# Fitting an antibody to 7,8-dihydroneopterin aldolase

How do you cover a greasy patch of protein when its rim is full of charges? Hydrocarbon is favorable to bury, but a charged group gives up its water reluctantly unless it finds a partner. That is our problem on 7,8-dihydroneopterin aldolase from the PVC group, where helical leucines and valines lie beside glutamate, lysine and arginine. Our binder is an antibody Fv, with a heavy chain, HC, and a light chain, LC.

Here is the target: MESKMDRIFIVDLKVMSLIGVYPEERESPQPLLINVALSCDLHAAGQSDVLEDTIDYHQLERSIVALVEESQVELLEVLAEQIAVLGLADMRVKEVVVRIEKTGALDASRAAAVEVIREQR

And here is our starting design: VH: QVQLQQSGPELVRPGVSVKISCKGSGYNFLYSIIHWVKQSHAESLEWIGVILPLVGIINYNQKFKDKATMTVDISSSTAYLELARLTSEDSAIYYCARHELLETEPEYWGQGTLVTVSS VL: DIVMTQTPKFLLVSAGDKVTITCKASQSVEDPLTWYQQKPGQSPKLLIYYSDDRHTGVPDRFTGSGYGTDFTFTISTVQAEDLAVYFCQQLYLPPYTFGGGTKVEIK

The two are predicted to dock like this:
């Protein structure tokens, strides 16, 4: 059984994006709700109280916003993959989970969503 | 086959700027991390910084913040390092190196670019 | 900045000898610690990543170990082709600093 690892979360990041394959979706941005979990060891930062010993999630949030706002991709899966790449850029991150919800995409449901899980190489 | 091909040697006078290129082939450039490294002599390697082609995120070693500018051109799979206001202390071999984040491709280094700053 | 202290600076050995090189970090770098080989006139080549994982195609005689601050790189039976400068680099916290290198020469 693998040891559980500490996590940092970016919770309910709201960003407007051109997303989807239908013509009307290519013409106007839609709101996406993004959640990111970063698995990493937080013990050092918890002991040292030094910013450098933890993941810079503020920088990561800014990078995600920039990526998503400029995105021309059609599939949530591609966007989730790209966000995972950003989460893994810090070698201290051992695993990233990215969940993207496209609100209003379904008639009888609150959202359509994808979730990708990627490990550090 | 993954390859990183760097531009040729530069012999320049002090005060001039130089721009080194690093062209990649055989891998997904967009999902790479590109590092730049300076080698002043056989036992002196210094990390200059890193750039992510996907979003252009740049992290510089503070020592090089006012000296170096890293950029990428995704369409040509090329990373660039510009060194400003050169002095003799900038004479070195400069390497680009690539890390793979989502593929099993190994880390690769360019062949190096010799920069010589003459008086 | 995390200082990587690499020892020894120089080794002169015979083919078949065991080579041991150490890197000590000024603070914990956990396990993203890499080892490179740079043969004369060549670029650095990755041998070991995450302290103890051999890169694809690297011979079994090259091994790494360690976690935190103390790291060891070993060539179990050195061969003439192993003449090179060896470097460690921590990839834990920017700036991603290198050790000072170990030049290995074969008699």
């Amino acid at each position: 059984m693998e040891s559980k690892m500490d996590r940092i979360f970016i919770v309910d990041l709201k960003v407007m994006s051109l997303i989807g394959v239908y013509p009307e979706e290519r013409e106007s941005p839609q709101p996406l709700l993004i959640n990111v979990a970063l698995s990493c060891d937080l013990h050092a930062a918890g002991q040292s109280d030094v910013l450098e010993d933890t993941i810079d999630y503020h920088q990561l949030e800014r990078s995600i916003v920039a990526l998503v706002e400029e995105s021309q991709v059609e599939l949530l899966e591609v966007l989730a993959e790209q966000i995972a790449v950003l989460g893994l850029a810090d070698m201290r991150v051992k695993e990233v989970v990215v969940r993207i919800e496209k609100t209003g995409a379904l008639d009888a449901s609150r959202a359509a969503a994808v979730e990708v899980i990627r490990e550090q190489r | 086959q993954v390859q990183l091909q760097q531009s040729g040697p530069e012999l320049v006078r002090p005060g001039v700027s130089v721009k080194i290129s690093c062209k990649g082939s055989g891998y997904n450039f967009l999902y790479s991390i590109i590092h730049w490294v300076k080698q002043s002599h056989a036992e002196s390697l210094e990390w200059i910084g890193v750039i992510l082609p996907l979003v252009g995120i740049i992290n510089y070693n503070q020592k090089f913040k006012d000296k170096a500018t890293m950029t990428v051109d995704i369409s040509s799979s090329t990373a660039y390092l510009e060194l400003a206001r050169l002095t003799s202390e900038d004479s070195a071999i400069y390497y680009c190196a690539r890390h793979e984040l989502l593929e099993t491709e190994p880390e690769y280094w360019g062949q190096g670019t010799l920069v010589t700053v003459s008086s | 900045d995390i200082v990587m202290t690499q020892t020894p600076k120089f080794l002169l050995v015979s083919a078949g000898d065991k080579v041991t090189i150490t890197c000590k970090a000024s603070q914990s770098v956990e396990d993203p610690l890499t080892w490179y080989q740079q043969k004369p006139g060549q670029s650095p080549k990755l041998l070991i990543y995450y302290s103890d994982d051999r890169h694809t195609g690297v011979p079994d005689r090259f091994t790494g170990s360690g976690y935190g601050t103390d790291f060891t790189f070993t060539i179990s039976t050195v061969q003439a082709e192993d003449l090179a400068v060896y470097f460690c680099q921590q990839l834990y916290l920017p700036p991603y600093t290198f050790g000072g290198g170990t030049k290995v020469e074969i008699k």

Numbering runs sequentially along each chain, rather than by an antibody scheme. All structures and outcomes are computed, so experiments might tell a different story.

At the start, HC Y31, I33, L54, V55, L101 and L102 cover the helical patch around target L67, V85, L86, L88 and A89. The light chain meets the loop carrying target M91 and R92, and LC D31 pairs with target K94. We compare each trial with the best design so far, which we call the baseline.

## Trial 1: HC L101G

With HC L101G, the antibody is predicted to bind far more weakly. This CDR-H3 leucine rests against target V85 and L88, and with glycine there is no reliable bound arrangement. Removing the side chain probably leaves a hole over the hydrophobic helix, and may loosen the loop too. We keep leucine.

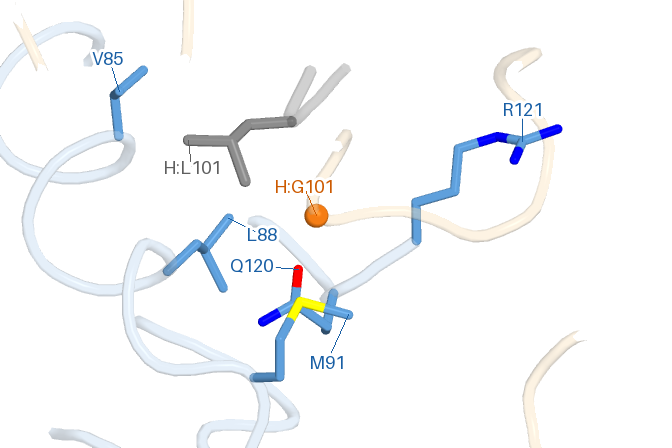
HC L101G is laid onto the earlier pose near target V85 and L88, with the old side chain gray, the new residue orange and the target blue. Dashes in these pictures mark polar contacts in a single prediction; the text follows the consensus of the predictions, so the two can differ.

## Trial 2: LC D31Y

LC D31Y is expected to hurt badly. The aspartate, in CDR-L1, forms a salt bridge with K94 on a target strand. Tyrosine is neutral and much larger, so lost charge pairing, crowding or both may explain why the variant cannot be placed with confidence. The baseline stands.

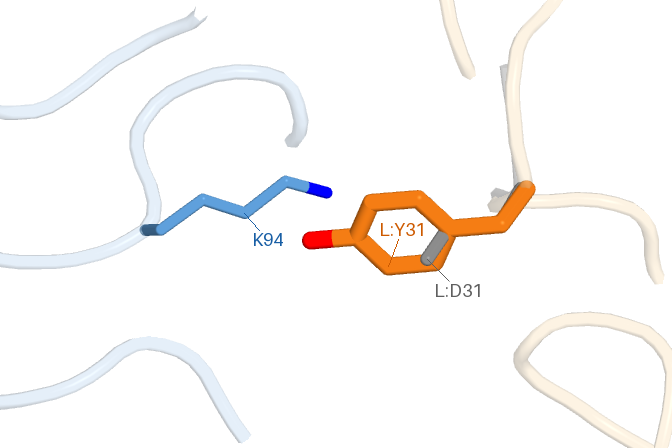
LC D31Y is overlaid on the earlier pose beside target K94.

## Trial 3: HC L30G + HC L54F + HC I57V + LC L91I

Together, HC L30G + HC L54F + HC I57V + LC L91I give a design predicted to bind much more weakly. In the baseline, HC L54 nestles among target L67, Q82 and V85, and LC L91 meets target M91, while HC L30 and I57 only graze the surface. We might suspect the closely packed positions, but the variant's placement is uncertain and the replacements come as a group. None is kept.

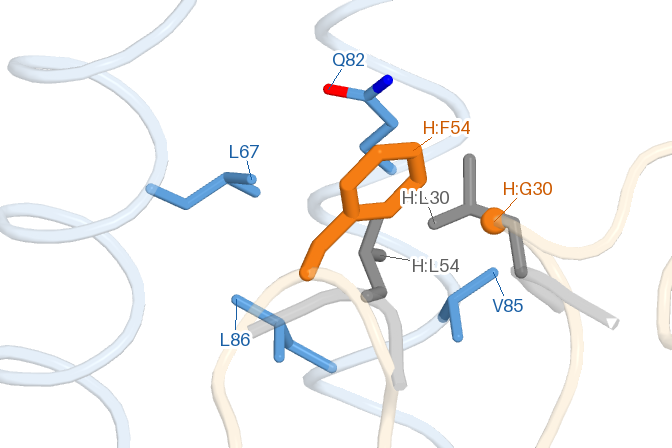
HC L54F and HC L30G appear with target L67, Q82, V85 and L86.

## Trial 4: HC V55I + LC Y50W + LC Y92L + LC L93I

HC V55I + LC Y50W + LC Y92L + LC L93I is expected to hurt severely, and we set it aside. Beforehand, HC V55 touches target L67 and L86, LC Y50 lies against target M91, Q120 and R121, and LC Y92 and L93 meet target R92 and E52, respectively. Afterward, no dependable complex emerges. All the new side chains are hydrophobic, which suggests that greasiness alone cannot preserve the fit.

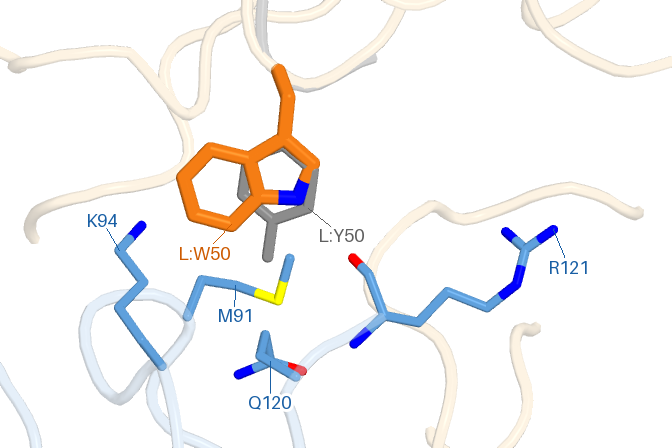
LC Y50W is superimposed on the earlier pose with target M91, K94, Q120 and R121.

## Trial 5: HC V55P + HC L102A + LC Y50L + LC L93F

The variant HC V55P + HC L102A + LC Y50L + LC L93F is predicted to bind far more weakly. Alanine cuts back a leucine that reaches target E81, V85 and R118. Proline constrains the backbone beside target L67 and L86, while the light chain loses a ring at target M91 and gains one near target E52. Any of these could be why the antibody finds no settled position. We retain the baseline.

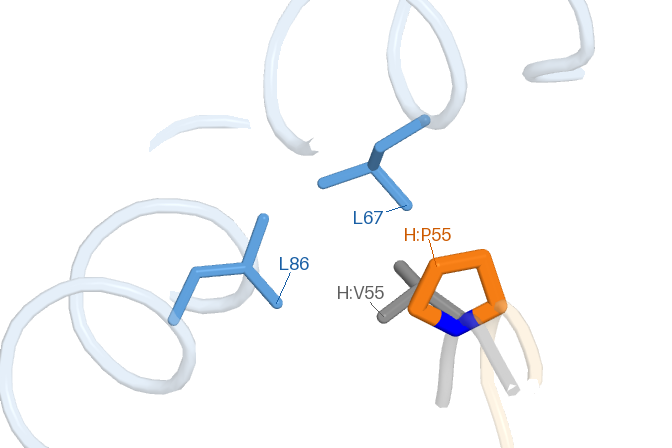
HC V55P is laid onto the earlier pose by target L67 and L86.

## Trial 6: HC L54Y + HC I57L + HC E100W + LC D31Y

Now take HC L54Y + HC I57L + HC E100W + LC D31Y, which is expected to hurt greatly. It removes the salt bridge to target K94 through a replacement already costly alone. It also puts rings at HC 54, against the helical patch, and at HC 100, which has no regular target partner. Without a trustworthy complex we cannot tell what those add, and nothing carries forward.

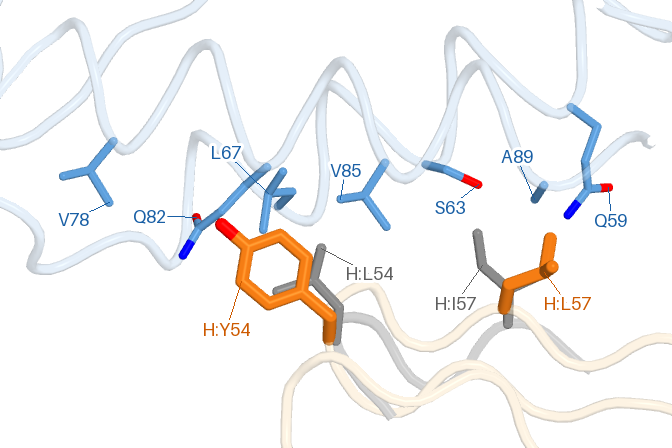
HC L54Y and HC I57L are overlaid on the earlier pose near target S63, L67, Q82 and V85.

## Trial 7: HC H99I

With HC H99I, the design is predicted to bind far more tightly. The histidine, at the base of CDR-H3, makes no lasting target contact, whereas isoleucine reaches target M91. A nonpolar side chain plausibly suits that methionine, and it is easier to bury than a polar ring. Although HC I33 loses its contact with target A89, this becomes our baseline.

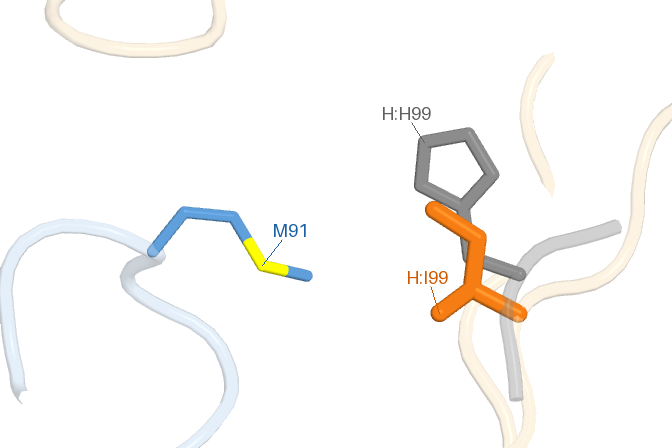
HC H99I is shown with target M91.

## Trial 8: HC L101M + HC L102D + LC D31W + LC Y50Q

HC L101M + HC L102D + LC D31W + LC Y50Q is expected to hurt a great deal. In the baseline, both leucines cover target V85, LC D31 pairs with target K94, and LC Y50 hydrogen-bonds to the backbone of target M91. The variant has no convincing placement. Lost charge pairing is one likely cause, and another is putting aspartate beside hydrophobic V85 and acidic E81 on the target. We discard the set.

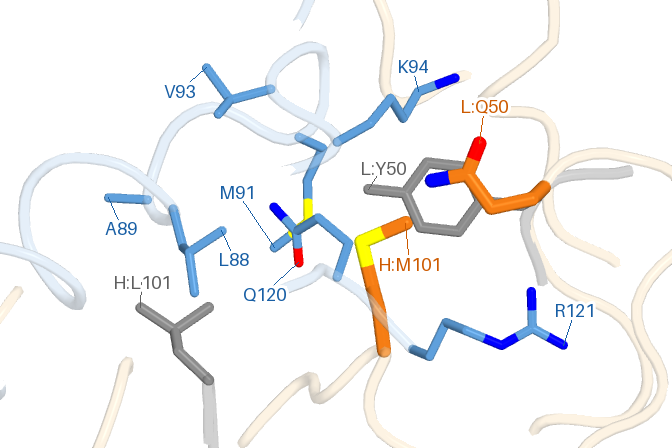
HC L101M and LC Y50Q are laid onto the earlier pose with target L88, A89, M91, K94 and Q120.

## Trial 9: HC L54F

On its own, HC L54F leaves the antibody predicted to bind much more weakly. This CDR-H2 leucine fits among target L67, Q82, V85 and L86, and with phenylalanine the bound arrangement becomes uncertain. Both residues are hydrophobic, so the trouble is probably the size and shape of the ring. That could also contribute to trial 3. Leucine stays.

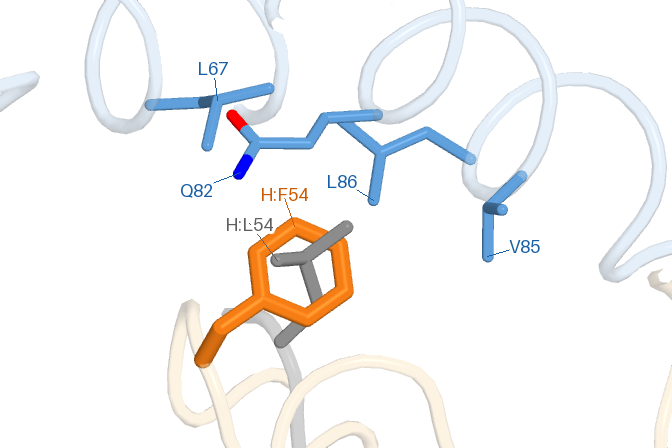
HC L54F is seen among target L67, Q82, V85 and L86.

## Trial 10: HC V55I

Next door, HC V55I is expected to help, and it joins the baseline. Valine touches target L67 and L86, while isoleucine here rests on L86, and HC I99 trades target M91 for R121. An extra carbon may fill the hydrophobic surface better, though the contacts do not clearly explain the gain. The result suggests that the trouble in trial 4 lies in the light chain, bearing in mind that the baseline differs.

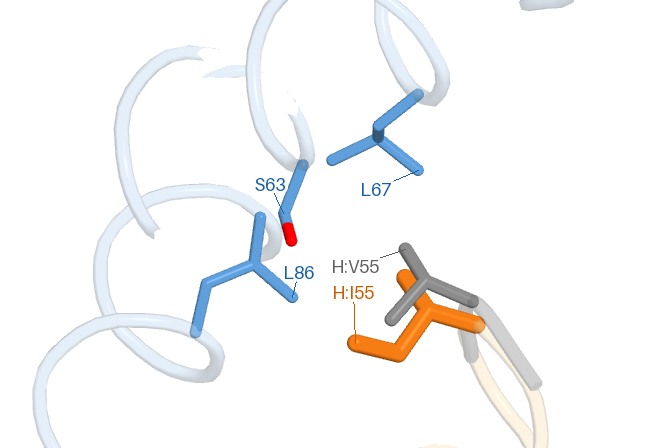
HC V55I appears beside target S63, L67 and L86.

## Trial 11: HC I33L + HC I57K + HC E100Q + LC L91Q

Add HC I33L + HC I57K + HC E100Q + LC L91Q, and the design is predicted to bind more tightly. In this comparison, HC 33 touches target A89 both before and after, as LC 91 does target M91. HC K57 now brushes target Q59, and HC 100 still lacks a steady partner. Such small differences explain little. A more positive binder may suit the site's acidic residues, but no single replacement can take the credit. All four enter the baseline.

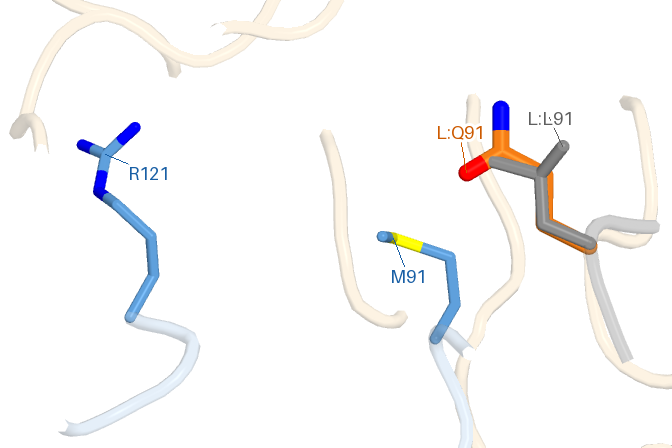
LC L91Q is drawn with target M91 and R121.

## Trial 12: HC Y31I + HC L54I + HC T104N + HC P106L

HC Y31I + HC L54I + HC T104N + HC P106L is expected to hurt heavily, so we leave it behind. The antibody shifts on the target. HC I31 lacks tyrosine's hydrogen bond to target Q82 and takes over the patch held by HC L54, while HC I54 moves to target A66 and L67. HC L106 loses proline's contact with target R121, which HC N104 merely skims.

New contacts form, including HC L52 with target L86, but HC I55 leaves that residue and HC L101 leaves target V85 and L88. The gains apparently cannot repay those losses.

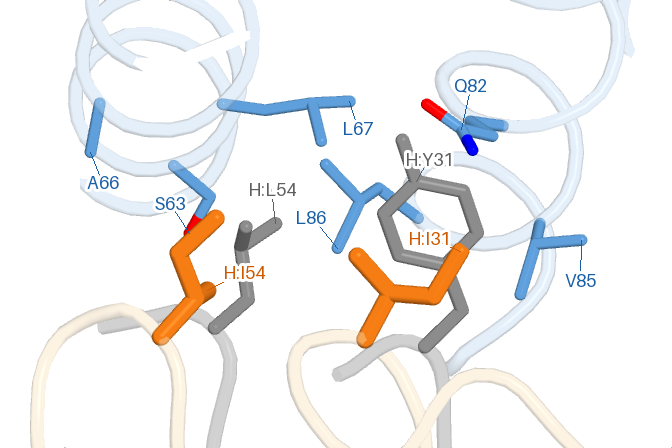
HC Y31I and HC L54I are shown with target A66, L67, Q82, V85 and L86, the old binder laid onto the new pose.

## Trial 13: HC T104S

HC T104S is expected to make little difference. Neither threonine nor serine holds a target contact at this CDR-H3 position, so the lost methyl group probably has little work to do. The baseline keeps threonine.

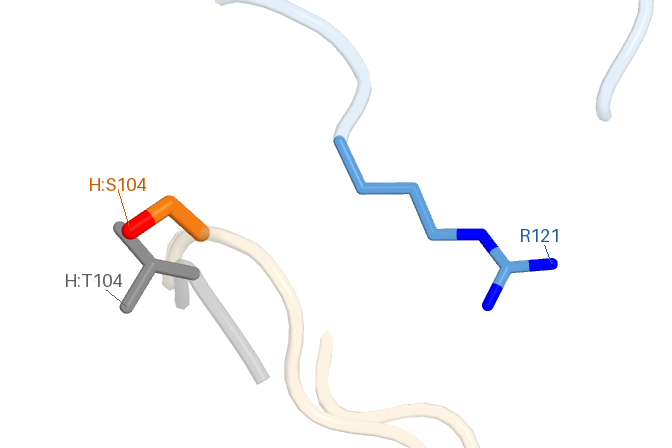
HC T104S is pictured with target R121.

## Trial 14: HC L52W + HC I99Y + LC D31W + LC D53E

With HC L52W + HC I99Y + LC D31W + LC D53E, the antibody is predicted to bind far more weakly. In the baseline, HC L52 leans on target V85 and LC D31 pairs with target K94, while HC I99 and LC D53 have no persistent target contact at this stage. The variant cannot be positioned reliably, perhaps because it adds three bulky aromatics while removing the salt bridge. We keep none of them.

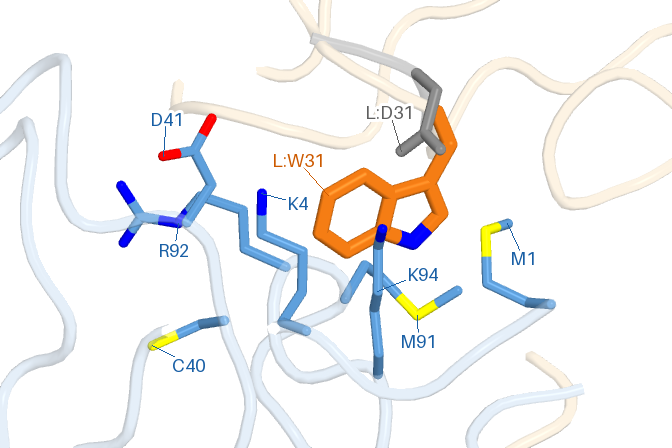
LC D31W appears with target D41, M91, R92 and K94.

## Trial 15: HC K57S

After HC K57S, the design is predicted to bind about as tightly as before. Lysine only glances off target Q59, and serine loses even that. This CDR-H2 charge therefore seems dispensable, and unlikely to explain trial 11 alone. Lysine remains in the baseline.

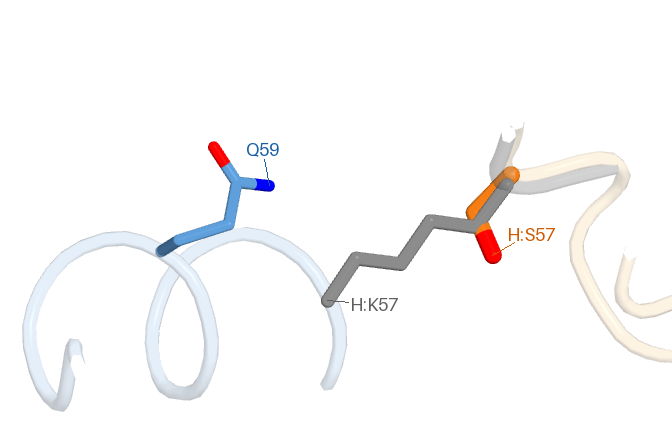
HC K57S is shown near target Q59.

## Trial 16: LC Y49W

LC Y49W is expected to leave binding essentially unchanged. This framework tyrosine lies against target R121, whereas tryptophan only brushes R121 and M91. Elsewhere, LC P32 gains contact with target R92, and LC D53 forms a salt bridge with target R121. Gains and losses may cancel, and we keep tyrosine.

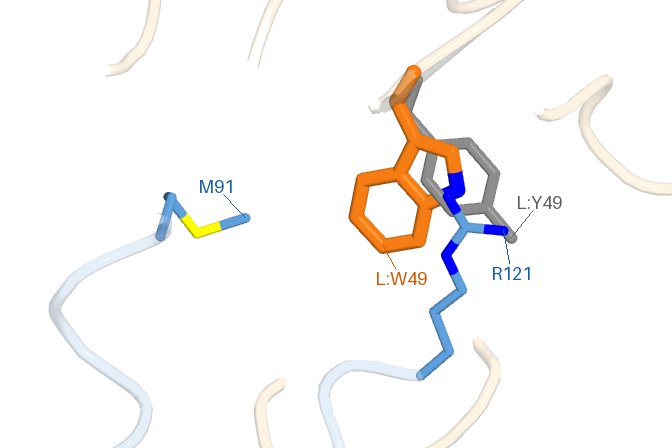
LC Y49W is drawn beside target M91 and R121.

## What this target wants

The best design is the one from trial 11, carrying HC I33L + HC V55I + HC I57K + HC H99I + HC E100Q + LC L91Q. It is predicted to bind far more tightly than the start, with a confidently modelled interface.

Here is its sequence: VH: QVQLQQSGPELVRPGVSVKISCKGSGYNFLYSLIHWVKQSHAESLEWIGVILPLIGKINYNQKFKDKATMTVDISSSTAYLELARLTSEDSAIYYCARIQLLETEPEYWGQGTLVTVSS VL: DIVMTQTPKFLLVSAGDKVTITCKASQSVEDPLTWYQQKPGQSPKLLIYYSDDRHTGVPDRFTGSGYGTDFTFTISTVQAEDLAVYFCQQQYLPPYTFGGGTKVEIK

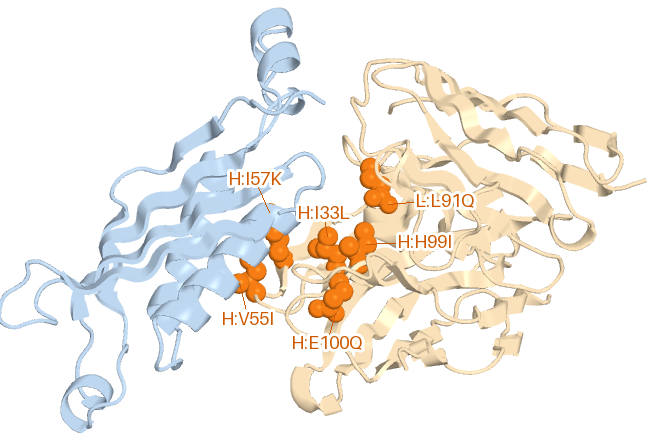
The final complex shows the target in pale blue and the binder in pale orange, with side chains that differ from the start as orange spheres.

Over the target's helical patch, the predictions favor closely fitting aliphatic side chains: leucine at HC 54 and 101, and isoleucine at HC 55. HC L33, L52 and L102 complete that cover, and HC Y31 hydrogen-bonds to target Q82, though none of these is tested alone. Isoleucine is strongly favored over histidine at HC 99. Since its target contacts do not persist, it may act partly by shaping the binder.

At the rim, the predictions favor polar partners, with LC D31 facing target K94 and LC Y50 bonding to the backbone of target M91. HC 57, HC 104 and LC 49 tolerate the single replacements tried. What the predictions warn against is stripping HC 101 to glycine, putting a ring at HC 54, or trading the charge at LC 31 for aromatic bulk.